# Minibinder design against polyketide cyclase/dehydrase

Target, polyketide cyclase/dehydrase: MPTESRHLTVSIERPADRVYAYVRDPAHLPEWAAGLAAGIRRERGEWVADSPMGRVLVRFVPVNEYGVLDHDVVLPDGTTTTNPVRVLADGADSEVVFTLRRQPGTTDEAFAADAEAITADLATLKRVLEAD

Starting binder: MEFSEALKEIARKFAREQMKKYPDKSTEEILEIMLEEAGFSSGFLGLSYYYRGLFSEVLEELR

The predicted pose of the binder on its target:
């Protein structure tokens, strides 16, 4: 059965290759992604965020020319979620698309809250990149 | 939603710590504190739905 999805977007007045390069580097995540104030570090080839829930890993797909910024978030027991993300060129500017998928059992209210939080992170990303 | 016992045990420890730290807060208030402190409560990393379910289940068990 297909999963319900929402496509959350932000337009950024910077070239797509600049937006891609910034987002794909996990060292930048604390600058714009909510909840990473404690930081993220590289350890043995992995990007690790320590949290009250233990070591959480963040893995982007390999570097590519198609603007694909899909990433896995891996919990201490190996549970893995995948977030599909694209950077699309819009002439000299960019559009970032995050595909939010409704997980089984998520209420309409919780799904809307997730969308709001993602939209807020994308707005922060725009603000950071446009302030350079 | 089904959570591994390994993750539930970690979440129970976290929940007990928050309940002890905030003895005057409701379960709902503790849930929001846990989501915020987990560092990935929502947004780009996409764990909010998973943690909401996990923490809610654990807090209900400990109530």
């Amino acid at each position: 059965m297909p999963t319900e999805s929402r496509h959350l977007t932000v337009s950024i007045e910077r070239p797509a290759d600049r937006v891609y390069a910034y987002v794909r580097d996990p060292a930048h995540l604390p600058e714009w992604a909510a909840g990473l104030a404690a930081g993220i570090r590289r350890e043995r080839g992995e990007w690790v965020a320590d949290s009250p829930m233990g070591r959480v890993l963040v893995r982007f797909v390999p570097v590519n020319e198609y603007g694909v910024l899909d990433h896995d978030v891996v919990l201490p027991d190996g549970t893995t979620t995948t977030n599909p993300v694209r950077v699309l060129a819009d002439g000299a500017d960019s559009e970032v698309v995050f595909t939010l998928r409704r997980q089984p059992g998520t209420t309409d209210e919780a799904f809307a809250a997730d969308a709001e939080a993602i939209t807020a992170d994308l707005a922060t990303l725009k603000r950071v990149l446009e302030a350079d | 939603m089904e959570f591994s016992e390994a993750l539930k045990e970690i979440a129970r420890k976290f929940a007990r710590e928050q309940m002890k730290k905030y003895p005057d807060k409701s379960t709902e208030e503790i849930l929001e504190i846990m989501l915020e402190e987990a560092g990935f409560s929502s947004g780009f990393l996409g764990l909010s739905y998973y943690y909401r379910g996990l923490f809610s289940e654990v807090l209900e068990e400990l109530r």

Nothing here was tested at the bench: all structures and effects on binding are model predictions.

## Round 1

Ala38→Leu/Phe40→Leu on the starting binder is disfavored by the calculation, so the start remains the reference. Binder Leu38 reaches target Pro52 and Met53, but the loop residue Leu40 trades phenylalanine's packing against target Leu36, Ala49 and Val56 for a backbone hydrogen bond to Gly35. Binder Phe44 also loses some contacts.

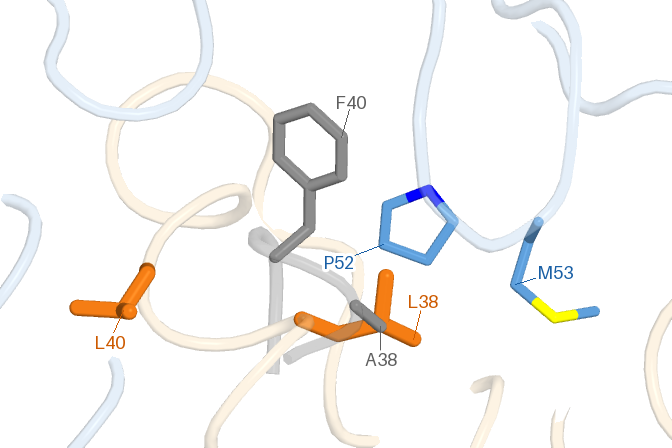
Ala38→Leu/Phe40→Leu near target Pro52 and Met53, with old side chains gray (overlaid on the new pose), new ones orange and target residues blue. Here and below, any dashes link polar atoms that lie close in one sampled model; only those that persist from model to model count as bonds in the text.

## Round 2

The calculation strongly disfavors Ile10→Trp/Phe44→Tyr, and the pair is dropped. No reliable pose emerges. In the reference, the binder's Phe44 sits in a pocket lined by target Leu29, Trp32, Phe60, Val85 and Phe98, where a hydroxyl may be costly to bury. Tryptophan could also crowd target Met53 and Pro76.

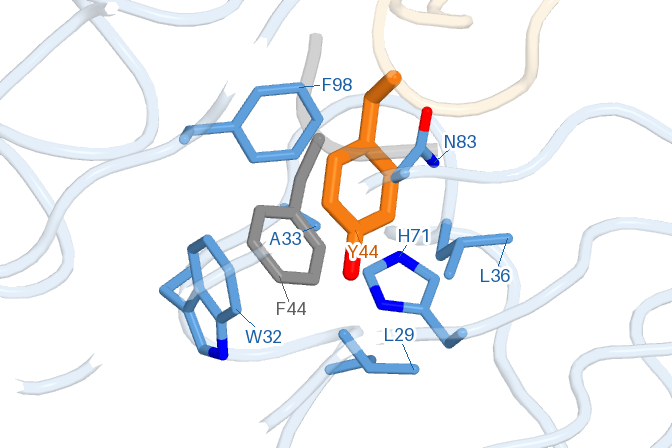
Phe44→Tyr with target Leu29, Trp32, His71 and Phe98.

## Round 3

Leu7→Glu/Gly43→His/Leu47→Gln/Leu54→Val is strongly disfavored and discarded. The model cannot place this binder with confidence. Its Leu7 and Leu47 both lay against target Leu75, a greasy surface that probably suits polar replacements poorly, though no single edit can be blamed.

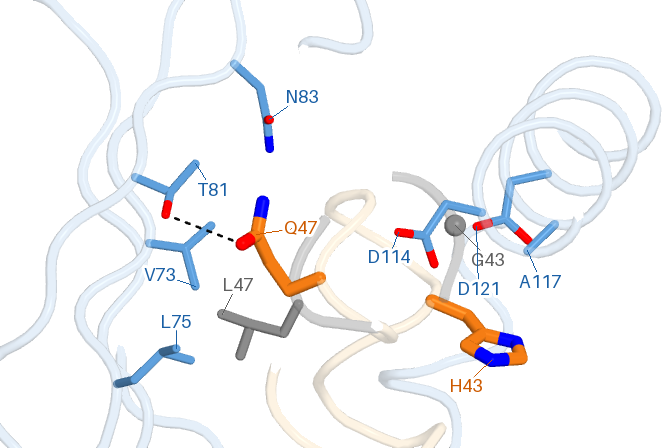
Gly43→His/Leu47→Gln with target Val73, Leu75, Ala117 and Asp121.

## Round 4

Ala38→Asn/Phe40→Met/Tyr50→Phe is disfavored, leaving the reference unchanged. Binder Asn38 hydrogen-bonds to target Ser51, while Met40 and Phe50 keep their predecessors' partners. The cost may lie elsewhere, as binder Leu7, Ile10 and Leu45 lose touch with target Leu75, Pro76 and Val58, respectively.

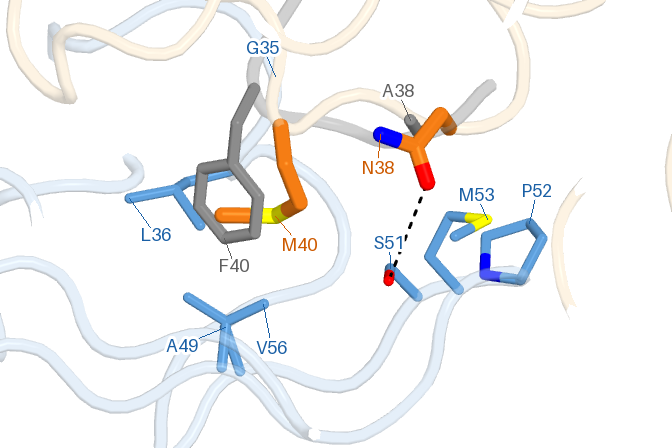
Ala38→Asn/Phe40→Met with target Leu36, Ala49, Ser51 and Val56.

## Round 5

Ala11→Thr/Phe14→Glu/Ala38→Pro/Leu45→Val is heavily disfavored by the calculation and is not kept. Its pose is uncertain, so explanations are tentative. Glutamate replaces a ring that rested on target Pro52, proline may distort binder helix 2, and valine has less reach toward target Leu36, Val58 and Val73.

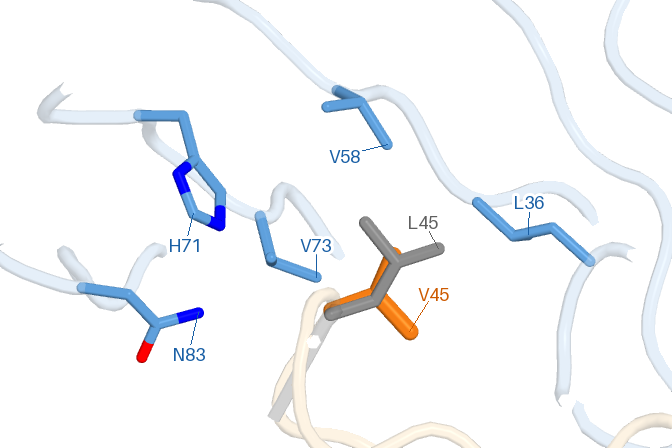
Leu45→Val with target Leu36, Val58 and Val73.

## Round 6

Ala11→Arg/Phe55→Tyr is strongly disfavored, so the start stays the reference. Again no dependable pose results. Both original binder residues touched target Met53, whose nonpolar side chain may be a poor neighbor for the added bulk and polarity.

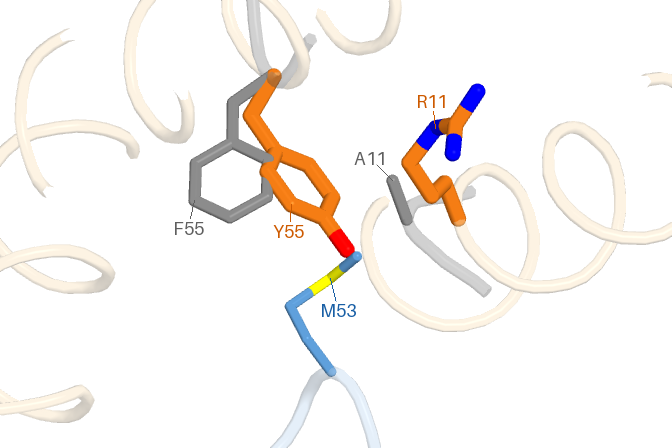
Ala11→Arg/Phe55→Tyr, overlaid on the earlier pose, beside target Met53.

## Round 7

Tyr49→Gln/Gly53→His is favored by the calculation and becomes the reference. On binder helix 3, Tyr49 simply leaned on target Gln103, whereas Gln49 hydrogen-bonds to target Thr106, Asp114 and the backbone of Arg101 and Gln103. Binder His53, replacing a glycine with no lasting contact, bonds to target Thr106 and the Pro104 backbone. Side chains that both donate and accept hydrogen bonds seem to suit this polar loop.

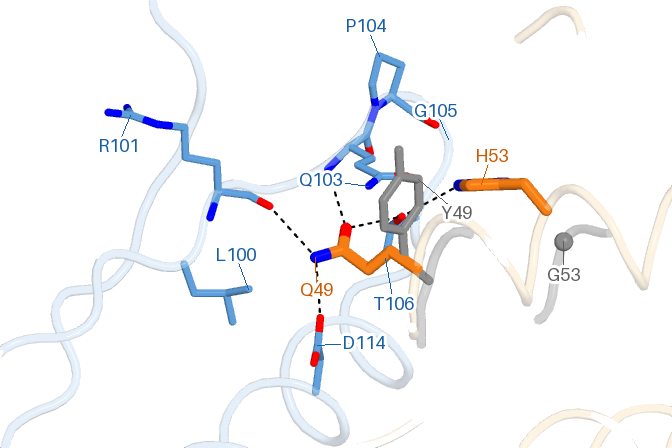
Tyr49→Gln/Gly53→His with target Arg101, Gln103, Pro104, Thr106 and Asp114.

## Round 8

The calculation strongly disfavors Gln49→Lys/His53→Arg, and both edits are dropped. Binder Lys49 finds target Asn83 and Arg53 grazes Pro104, but the hydrogen bonds to the target loop disappear. These long, charged side chains can only donate, which may explain the mismatch.

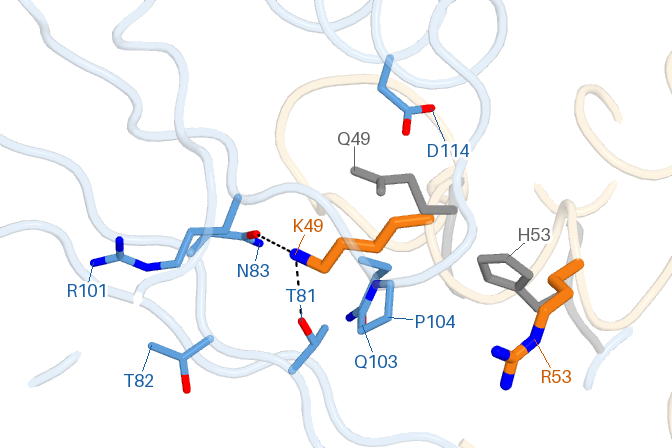
Gln49→Lys/His53→Arg with target Asn83, Gln103, Pro104 and Asp114.

## Round 9

Leu7→Tyr/Gln49→Lys/Tyr51→Phe is also strongly disfavored and set aside. Binder Lys49 again lacks glutamine's hydrogen bonds. Binder Tyr7 bonds to the backbone of target Met53 but leaves Leu75 and Asp77, and binder Phe51 retains only target Leu75. Lysine is a plausible culprit, though it is never tested alone.

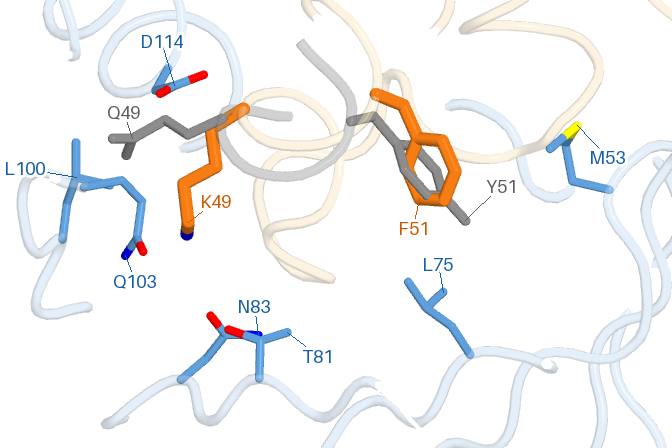
Gln49→Lys/Tyr51→Phe with target Met53, Leu75, Gln103 and Asp114.

## Round 10

Lys20→Glu/Thr27→Asp/Gln49→Tyr/His53→Tyr is heavily disfavored; the round 7 design remains the reference. Binder positions 20 and 27 stay off the interface. The tyrosines reach the backbone of target Pro104 and Gly105, but the bonds to Thr106 and Asp114 vanish, suggesting that large rings fit this loop less well.

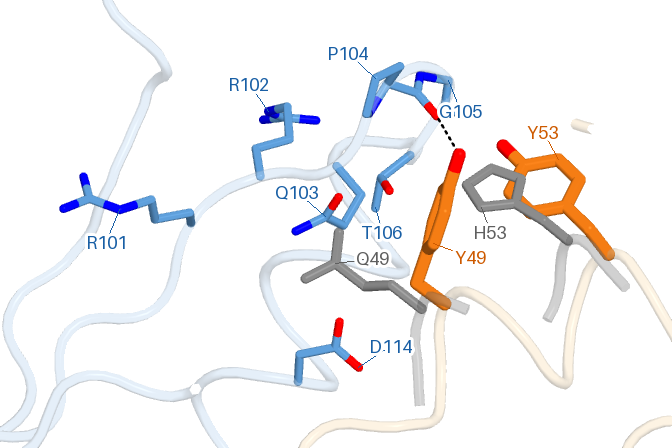
Gln49→Tyr/His53→Tyr with target Gln103, Pro104, Gly105 and Thr106.

## Round 11

Ala11→Leu/Phe40→Asn/Ser42→Gly is strongly disfavored by the calculation and is not carried forward. Binder Leu11 still meets target Met53, but polar Asn40 abandons target Leu36 and Val56. Gly42 gives up serine's marginal contacts and may loosen the binder's loop.

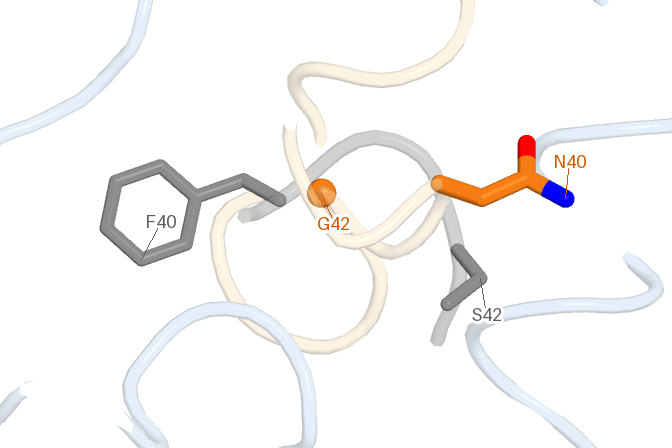
Phe40→Asn/Ser42→Gly, with the old binder overlaid on the new pose and no target residue near enough to draw.

## Round 12

The calculation favors Phe40→Leu/Tyr50→Met/Tyr51→Phe, making it the new reference. Binder Leu40 now holds target Leu36 and Val56 and adds Ser51, unlike in round 1. Binder Met50 and Phe51 keep the tyrosines' contacts, including target Leu75. Shedding hydroxyls beside that nonpolar surface may help, but the contacts alone do not explain the gain.

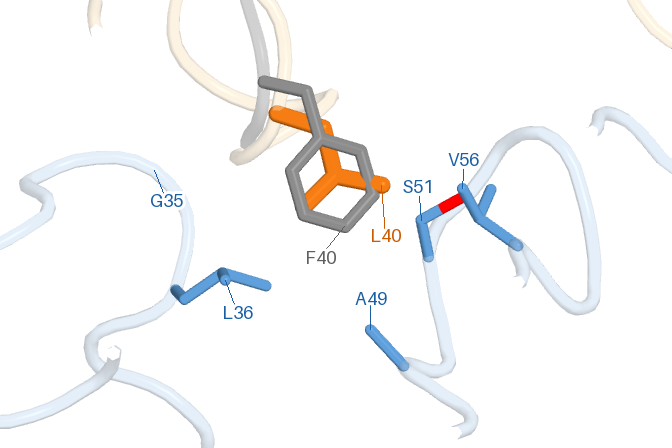
Phe40→Leu with target Leu36, Ser51 and Val56.

## Round 13

Phe44→Tyr/Leu54→Met/Phe55→His is strongly disfavored and discarded. The pose shifts, with binder Tyr44 leaving the pocket for target Gly35, Leu36 and Ser51. Binder Met54 touches target Met53, while His55 loses it. Together with round 2, this suggests that the pocket accommodates a hydroxyl poorly.

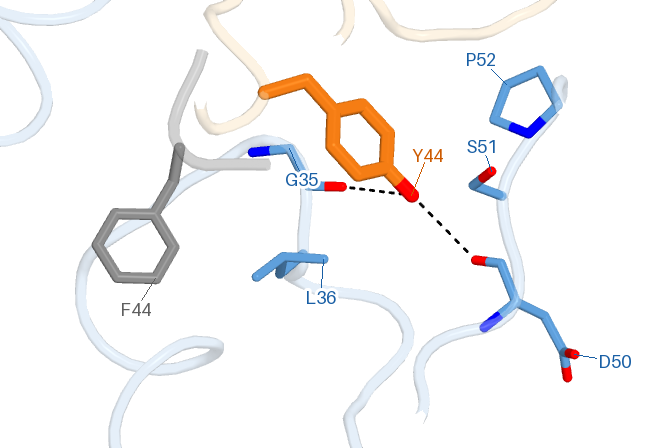
Phe44→Tyr near target Gly35, Leu36 and Ser51, with the old binder overlaid on the new pose.

## Round 14

Ile10→Glu/Glu28→Phe/Ser41→Glu is disfavored, so the round 12 design stands. Binder Glu41 gains target Ala34, and Phe28 finds no stable partner. Where isoleucine packed against target Met53 and Pro76, Glu10 only skims the surface, and nearby binder Ala11 and Phe14 lose contacts. A charge on this face of helix 1 is the likely problem.

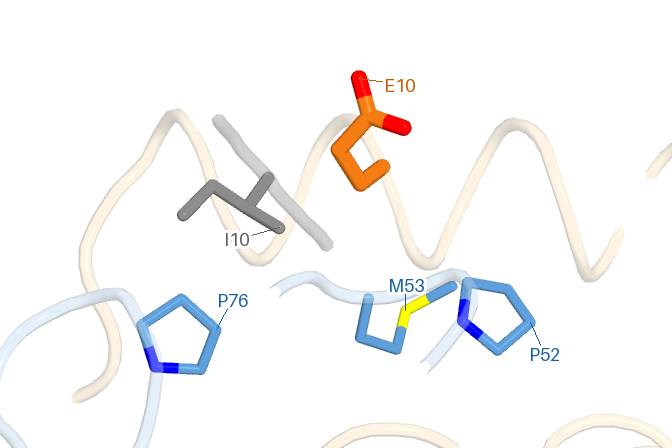
Ile10→Glu with target Pro52, Met53 and Pro76.

## Round 15

Glu28→Phe/Leu31→Ala/Ala38→Leu/Ser41→Glu is favored by the calculation, and all four edits enter the reference. Binder Phe28 now rests on target Glu109 and Ala113, Leu38 covers Pro52 and Met53 more fully than alanine did, and Glu41 meets Ala34. Binder Ala31 makes no lasting contact. Broader packing may account for the gain, but three of these edits also appeared in disfavored rounds, so context matters.

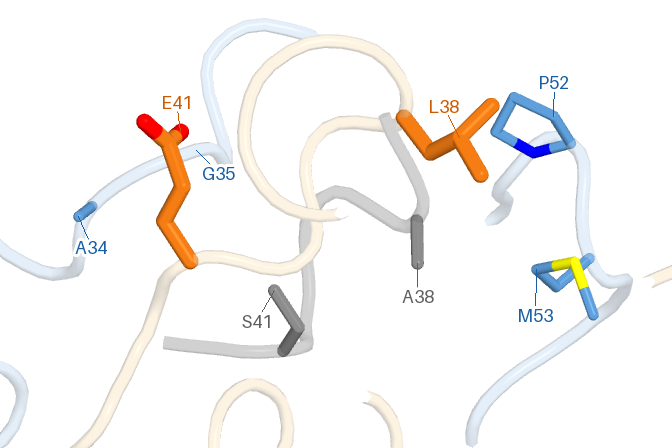
Ala38→Leu/Ser41→Glu with target Ala34, Pro52 and Met53.

## Round 16

Glu41→Gln/Phe51→Asn/Arg52→Lys makes little difference to the calculation, and the reference is retained. Binder Gln41 keeps target Ala34, and Lys52 preserves the salt bridge to target Asp114 while losing Ala113. Binder Asn51 gives up most of phenylalanine's packing, perhaps offset by new contacts such as binder Leu47 with target Val73.

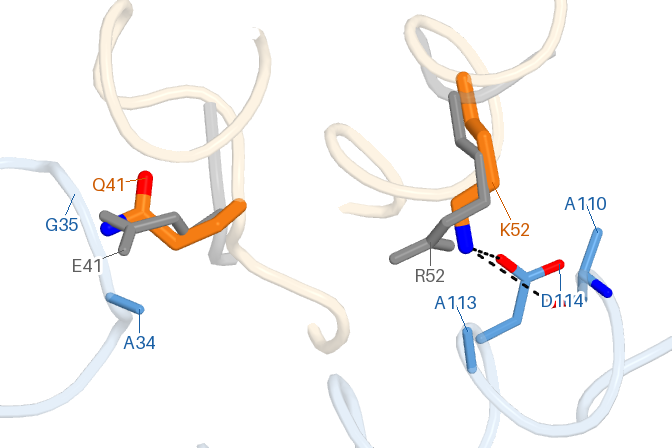
Glu41→Gln/Arg52→Lys with target Ala34, Ala110, Ala113 and Asp114.

## Best design

The round 15 design, which includes the edits from rounds 7 and 12, is the best overall. The calculation strongly favors it over the start and models its interface with confidence.

Final binder: MEFSEALKEIARKFAREQMKKYPDKSTFEIAEIMLEELGLESGFLGLSQMFRHLFSEVLEELR

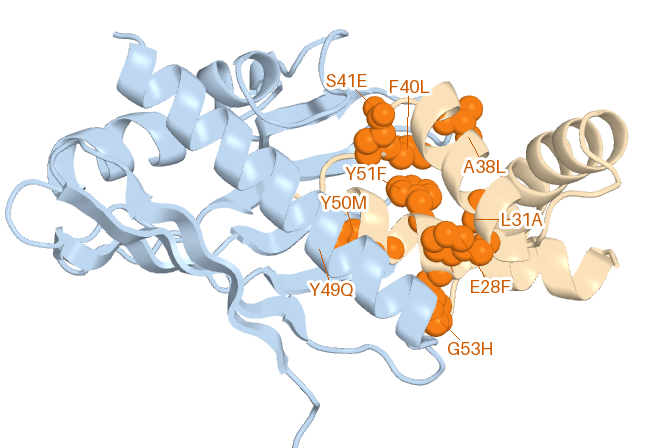
The final complex, with the target pale blue, the binder pale orange and side chains changed from the start as orange spheres.

## What the target wants

The predictions favor a hydrophobic anchor in the binder's loop: Phe44 in the pocket around target Trp32 and Phe98, and Leu45 against target Leu36, Val58 and Val73. Backbone hydrogen bonds from this loop reach target His71, Asn83 and Asp121.

Nonpolar side chains at binder positions 7, 10, 14, 38, 40, 50 and 55 suit the surface around target Pro52, Met53 and Leu75, while position 51 appears more forgiving. Binder Phe28 extends the interface to target Ala113, and a positive charge at binder position 52 pairs with target Asp114.

Glutamine and histidine are the preferred pair at binder positions 49 and 53. Their hydrogen bonds to the target loop do not persist in the final model, however, where Gln49 lies against target Asp114 and Ile118.

The predictions argue against tyrosine at binder position 44, charges on the contact face of helix 1, asparagine at 40, lysine at 49, and arginine or tyrosine at 53. Every edit was tried in combination, so these single-position preferences remain inferences.